# A nanobody against the nuclease homologue from Bosea lathyri

Our target is the nuclease homologue from Bosea lathyri: MVRLDGVEGPGASDVCLDETGAKWACGLQARAALHNLLAGSTLYCKPRQSLGPDQYTSRCVLGSVGGSNWTDRDLAFLLVELGWARPTGTMIERLAPYARAAQQGKLGLWRGDWSIAPPARVN

The starting nanobody, numbered sequentially along its chain: QVQLVETGGGLVQPGGSLRLSCTASGFSFSLYSTTWYRQAPGKQRELVAVILLLTGVTNYTDSVRGRFTISRDNTKNMVYLQMNSLKPEDTAVYYCNVWDSDSWGQGTQVTVSS

Predicted structure:
Amino acid sequence: MVRLDGVEGPGASDVCLDETGAKWACGLQARAALHNLLAGSTLYCKPRQSLGPDQYTSRCVLGSVGGSNWTDRDLAFLLVELGWARPTGTMIERLAPYARAAQQGKLGLWRGDWSIAPPARVN
Amino acid sequence: QVQLVETGGGLVQPGGSLRLSCTASGFSFSLYSTTWYRQAPGKQRELVAVILLLTGVTNYTDSVRGRFTISRDNTKNMVYLQMNSLKPEDTAVYYCNVWDSDSWGQGTQVTVSS
């Protein structure tokens, strides 16, 4: 189980509200966007922080086999630019220009200003 | 290993225009989002413009919106900042950068004065 360090996004089963308040399957679409980013690329990840038992954050990059570190593309940055993730913690300041641009462009979850519908309450 | 060179600055009268260029060695702008920053004497460096890698979406700080345009030419491996309707408050050293890189070039001086 891998979580990206310094960003957050919808869970696979999450539903969002668009600008009109209509529901859309934002979790599934974010997963599809991730799948498209991974197509034709090699993904490799390094663990960064433990979040508790059996949970770690990771930094993941897309690159060619044997490629240079400087040509590798950071997955978290790509997801933020597309509006499928937003920065958390120390990454807020670092990614602010890119997150702000994605928000202004109404990309991904920003089409509804990051409105994730609450799950149905159960006892 | 990221090396960035800013060019195109100079002295210009208010209302004039300049086009700044950012060139890179050791990488391609087709792989990274790019930003322009500026720093006036005695002030902190501030964001001016950004262009996103995958969508080409742009954003600008409010003081330059409508006057400045960031663009990218992948065939020349260059990023530009077109600056129109220049004002004395635009006087600063301008820097380009790629994502959250710690490597900064020397910048290019823009001076707007009568």

All the structures and binding outcomes here are computer predictions, and none has been measured.

## CDR2, CDR3 and the target's helices

We begin with L53P + W99D, and predicted binding falls sharply. In the starting nanobody, Leu53 in CDR2 makes a backbone hydrogen bond to the target's Glu81. Trp99 in CDR3 lies against the target's Asp74, Phe77 and Tyr98, with a backbone hydrogen bond to that tyrosine. The candidate has no reliable pose. Proline removes a backbone NH and aspartate brings charge to an aromatic patch, so either could be responsible.

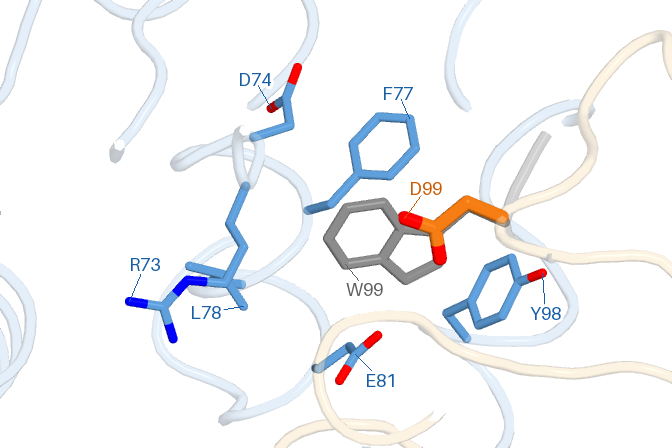
W99D, laid onto the earlier design's pose near the target's Phe77, Glu81 and Tyr98, with the old side chain gray, the new one orange and target residues blue. Throughout, dashed lines are the polar contacts of just the one model drawn; the description keeps to bonds found in a majority of the models.

Consider L52M. Relative to the current lead, still our starting design, modelled affinity is much lower. The binder's Leu52 nestles among the target's Glu81, Tyr98, Ala101 and Ala102, and with methionine the model cannot place the nanobody convincingly. Both side chains are hydrophobic, which suggests that this spot also needs leucine's shape.

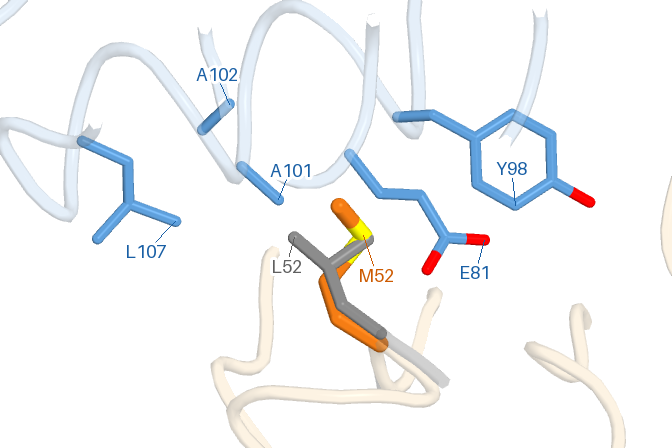
L52M beside the target's Glu81, Tyr98, Ala101 and Ala102.

For V50G + L52V, the prediction is a steep decline. The binder's Val50 normally rests on the target's Tyr98, as does Leu52. Shrinking both plausibly strips away the cover for that ring, but no dependable complex emerges, and we cannot divide the blame.

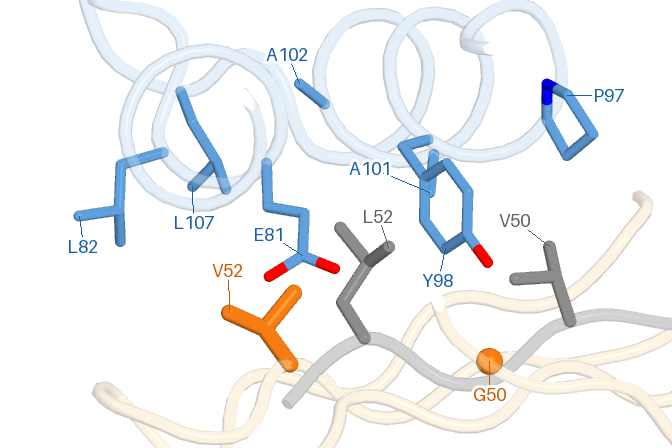
V50G + L52V near the target's Pro97, Tyr98 and Ala101.

Now W99P, which is predicted to help binding. Proline gives up tryptophan's packing on the target's Asp74 and Phe77 but keeps touching Tyr98, and the backbone hydrogen bond moves from Tyr98 to the target's Arg94. In CDR1, the binder's Leu31 and Tyr32 pick up the target's Arg73, and Thr35 gains a hydrogen bond to Tyr98. Some contacts go, including Leu53's bond to Glu81. Perhaps the small, rigid ring sets CDR3 in a shape that seats its neighbours better. This candidate becomes the current lead.

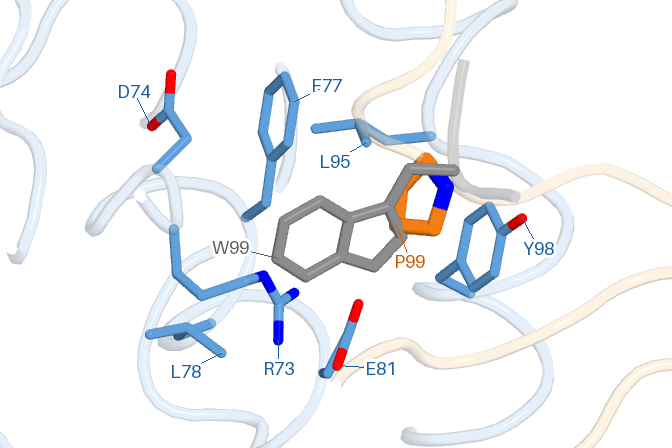
W99P with the target's Phe77, Glu81 and Tyr98.

Take V98I, just before that proline. Computed affinity stays about level. The binder's Val98 only grazes the target's Tyr98, and isoleucine does the same, so the extra carbon apparently finds little to do. A few contacts slip elsewhere, including the hydrogen bond from the binder's Thr35, and we keep valine.

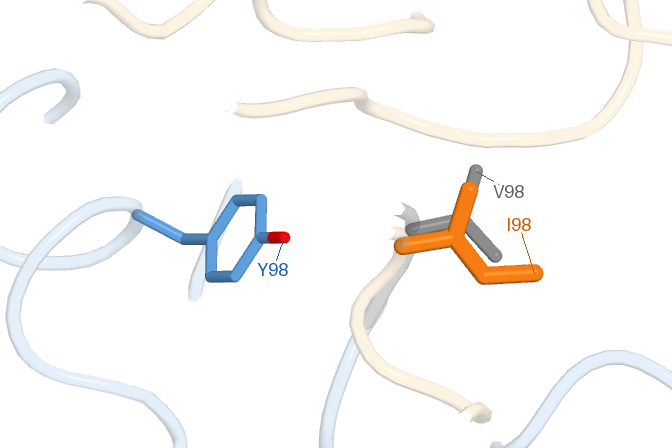
V98I next to the target's Tyr98.

With L52F + V57I, we see a large predicted loss. In the current lead, Leu52 occupies its helical niche, while the binder's Val57 touches the target's Ala101, Gly105 and Leu107. Enlarging both leaves no trustworthy pose. Crowding would fit the sensitivity we have seen at position 52, though neither replacement is isolated here.

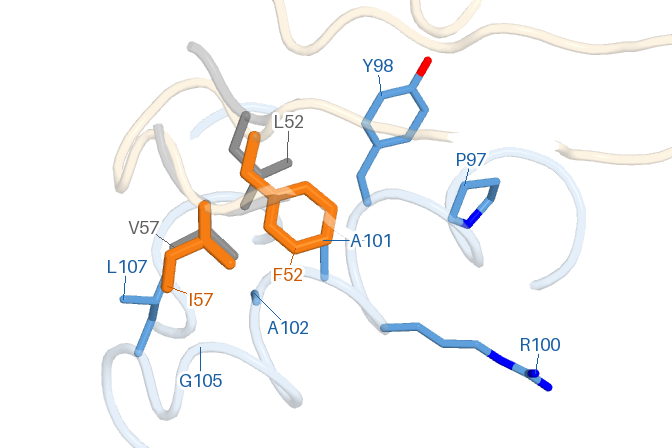
L52F + V57I, laid onto the earlier design's pose near the target's Tyr98, Ala101, Gly105 and Leu107.

## CDR1 and its surroundings

A quick look at G26W: it seems neutral for predicted binding. The binder's Gly26 just brushes the target's Asn69, and tryptophan just brushes its Trp70. This position probably lies too far out for even a large ring to matter. The current lead stands.

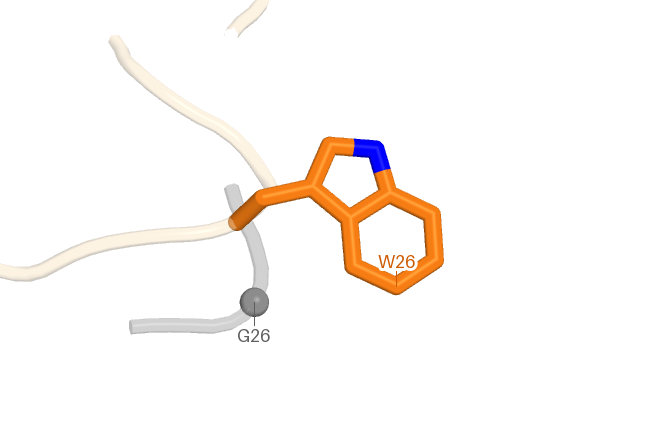
G26W, with no target residue close enough to be drawn.

Consider L31V, for which modelled affinity is lower. The binder's Leu31 lies against the target's Trp70 and makes a backbone hydrogen bond to its Arg73. Valine only packs against Arg73. CDR2 gains some contacts, but the binder's Thr35 lets go of the target's Tyr98. The shorter side chain may change how the whole nanobody sits.

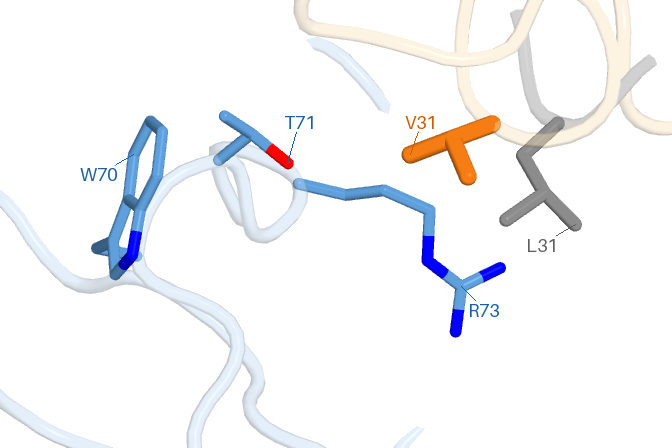
L31V beside the target's Trp70, Thr71 and Arg73.

The forecast for T35R is far weaker binding. The binder's Thr35 both touches the target's Tyr98 and hydrogen bonds to it. With arginine, no credible pose appears. A long, charged side chain presumably cannot fit where a small polar one tucks against the ring.

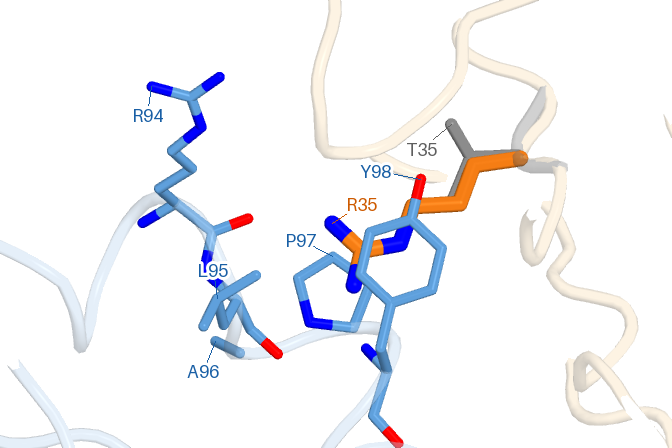
T35R, laid onto the earlier design's pose near the target's Arg94, Pro97 and Tyr98.

## Around the target's Arg73, Tyr98 and Leu107

Next comes P99D, and it is predicted to hurt binding badly. The binder's Pro99 touches the target's Tyr98 and bonds through its backbone to Arg94. Aspartate instead forms a salt bridge with the target's Arg73 and touches Phe77. Nearby, the binder's Asp100 gains a salt bridge to Arg94 while Asp102 loses one. So a new salt bridge is no guarantee of progress. Both tryptophan and proline offer Tyr98 a nonpolar ring, and that may matter more.

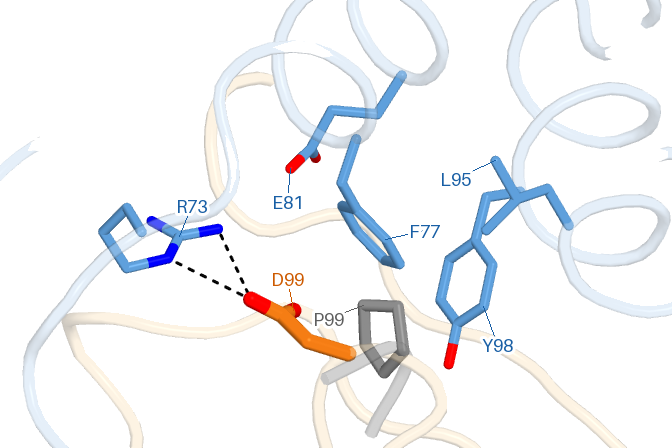
P99D among the target's Arg73, Phe77 and Tyr98.

Try V57I + P99D, and computed affinity is again far below the current lead. The binder's Val57 and Pro99 normally touch the target around Leu107 and Tyr98, respectively, and this candidate has no reliable pose. The aspartate alone produces a large predicted loss, so we learn little about isoleucine.

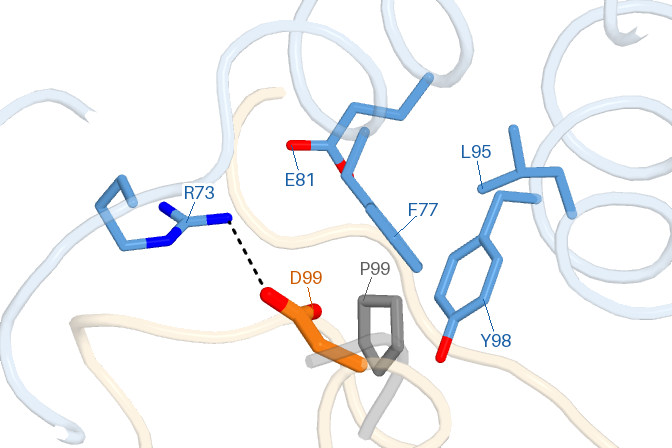
P99D near the target's Arg73, Phe77 and Tyr98.

For V57F, the prediction is a decline. Phenylalanine keeps valine's contacts with the target's Gly105 and Leu107 but loses Ala101. The ring may be too bulky to settle as closely against the helix.

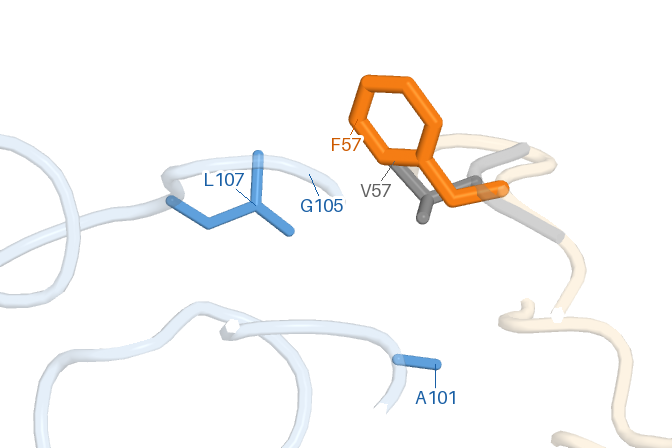
V57F beside the target's Ala101, Gly105 and Leu107.

Back in CDR1, L31I also looks harmful to predicted binding. Isoleucine touches the target's Thr71, giving up leucine's contact with Trp70 and its backbone bond to Arg73. Despite gains elsewhere, the binder's Thr35 again leaves the target's Tyr98, and Leu52 leaves Ala102. Isoleucine is as large as leucine but, like valine, branches right beside the backbone, so I suspect shape explains both results.

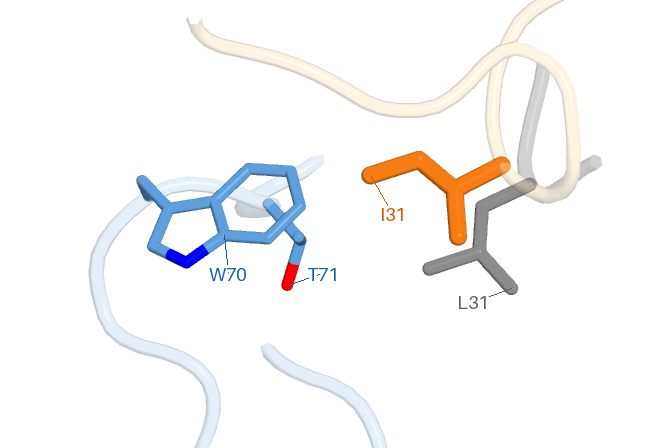
L31I next to the target's Trp70 and Thr71.

## CDR3, CDR1 and the target's Trp70 loop

Consider D100W + S101Y. Modelled affinity is essentially unchanged. The binder's Asp100 has a salt bridge to the target's Arg73, a hydrogen bond to the backbone of Asp74 and contact with Phe77. Tryptophan exchanges these for packing on the target's Trp70, Asp74, Met91 and Arg94. Tyrosine also reaches Trp70, where serine only skims Arg94. Meanwhile, the binder's Leu31 and Pro99 lose backbone hydrogen bonds. New packing may simply offset the lost polar contacts, and we keep neither replacement.

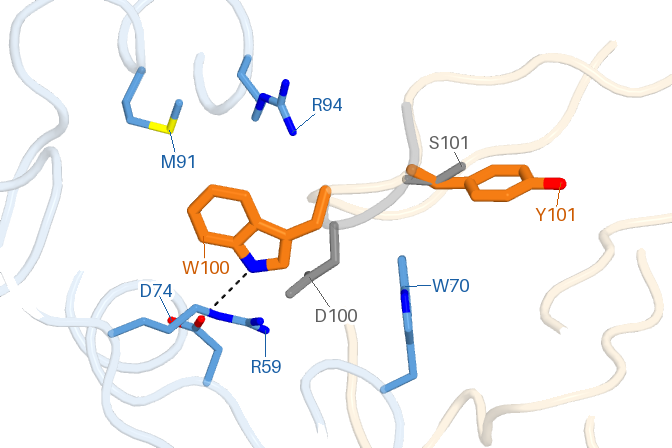
D100W + S101Y, with the old binder laid onto the new pose, near the target's Trp70, Asp74, Met91 and Arg94.

With D100N, the prediction is an improvement. Asparagine gives up the salt bridge to the target's Arg73 and the bond to Asp74, keeps Phe77 and adds Trp70. The binder's Val2 and Phe27 also meet Trp70, and its Ser30 makes a backbone bond to Arg73 as Leu31 loses one. A neutral side chain may sit more comfortably near the target's acidic Asp72 and Asp74. The previous candidate also removes this charge without a predicted gain, so compact size may count too. We carry D100N forward.

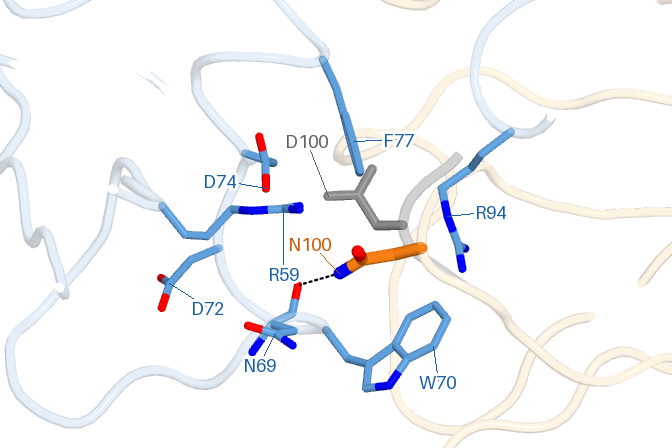
D100N among the target's Trp70, Asp72, Asp74 and Phe77.

Now Y32F + D102S, which is predicted to strengthen binding. The binder's Tyr32 hydrogen bonds to the backbone of the target's Asn69 and Asp72, and lies against Trp70. Phenylalanine keeps only the packing. The binder's Asp102 has a salt bridge to the target's Arg94, while serine makes no lasting contact. Elsewhere, the binder's Val50 gains the target's Pro97 and Ala101. These contacts do not readily explain the gain, and we cannot credit either replacement alone. Both are carried forward.

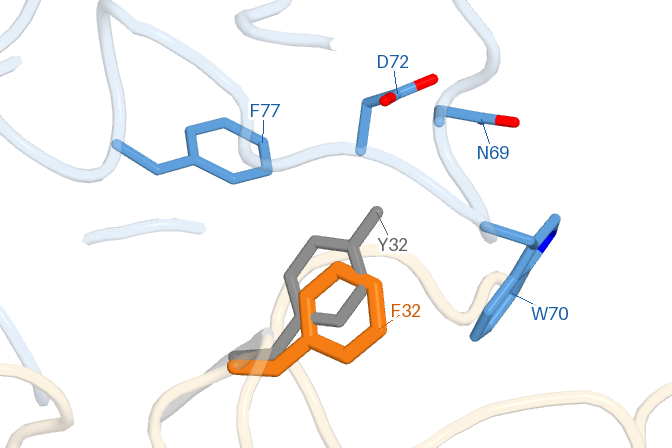
Y32F near the target's Asn69, Trp70, Asp72 and Phe77.

## The whole interface

Our best design carries Y32F + W99P + D100N + D102S. Its modelled interface is confident, and it is predicted to bind far better than the starting nanobody.

Here is its sequence: QVQLVETGGGLVQPGGSLRLSCTASGFSFSLFSTTWYRQAPGKQRELVAVILLLTGVTNYTDSVRGRFTISRDNTKNMVYLQMNSLKPEDTAVYYCNVPNSSSWGQGTQVTVSS

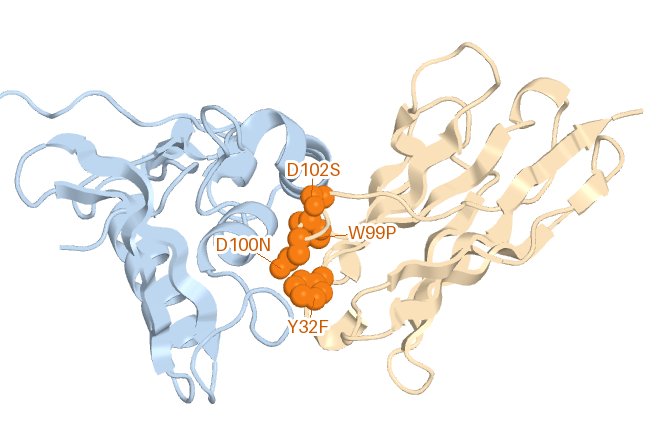
The final complex, with the target pale blue, the binder pale orange and side chains that differ from the start as orange spheres.

So what does this target want? On its helices, the predictions favor closely fitting, uncharged side chains around Tyr98. The binder supplies Thr35, Val50, Leu52 and Pro99, with a compact valine nearby at 57. The target's Glu81 takes hydrogen bonds from the binder's Ser33 and the backbone of Leu53 and Leu54, while its Arg94 bonds to the CDR3 backbone.

At the target's loop, the predictions favor surrounding Trp70 with the binder's Val2, Phe27, Phe32, Val98 and a small, neutral Asn100, and keeping leucine at 31 against the target's Thr71 and Arg73. Phe32 has support only together with Ser102.

They argue against swapping the binder's Leu52, and against valine or isoleucine at 31, arginine at 35, phenylalanine at 57 and aspartate at 99. Added bulk at the edge brings no predicted benefit, and in these models a snug fit appears to count for more than salt bridges.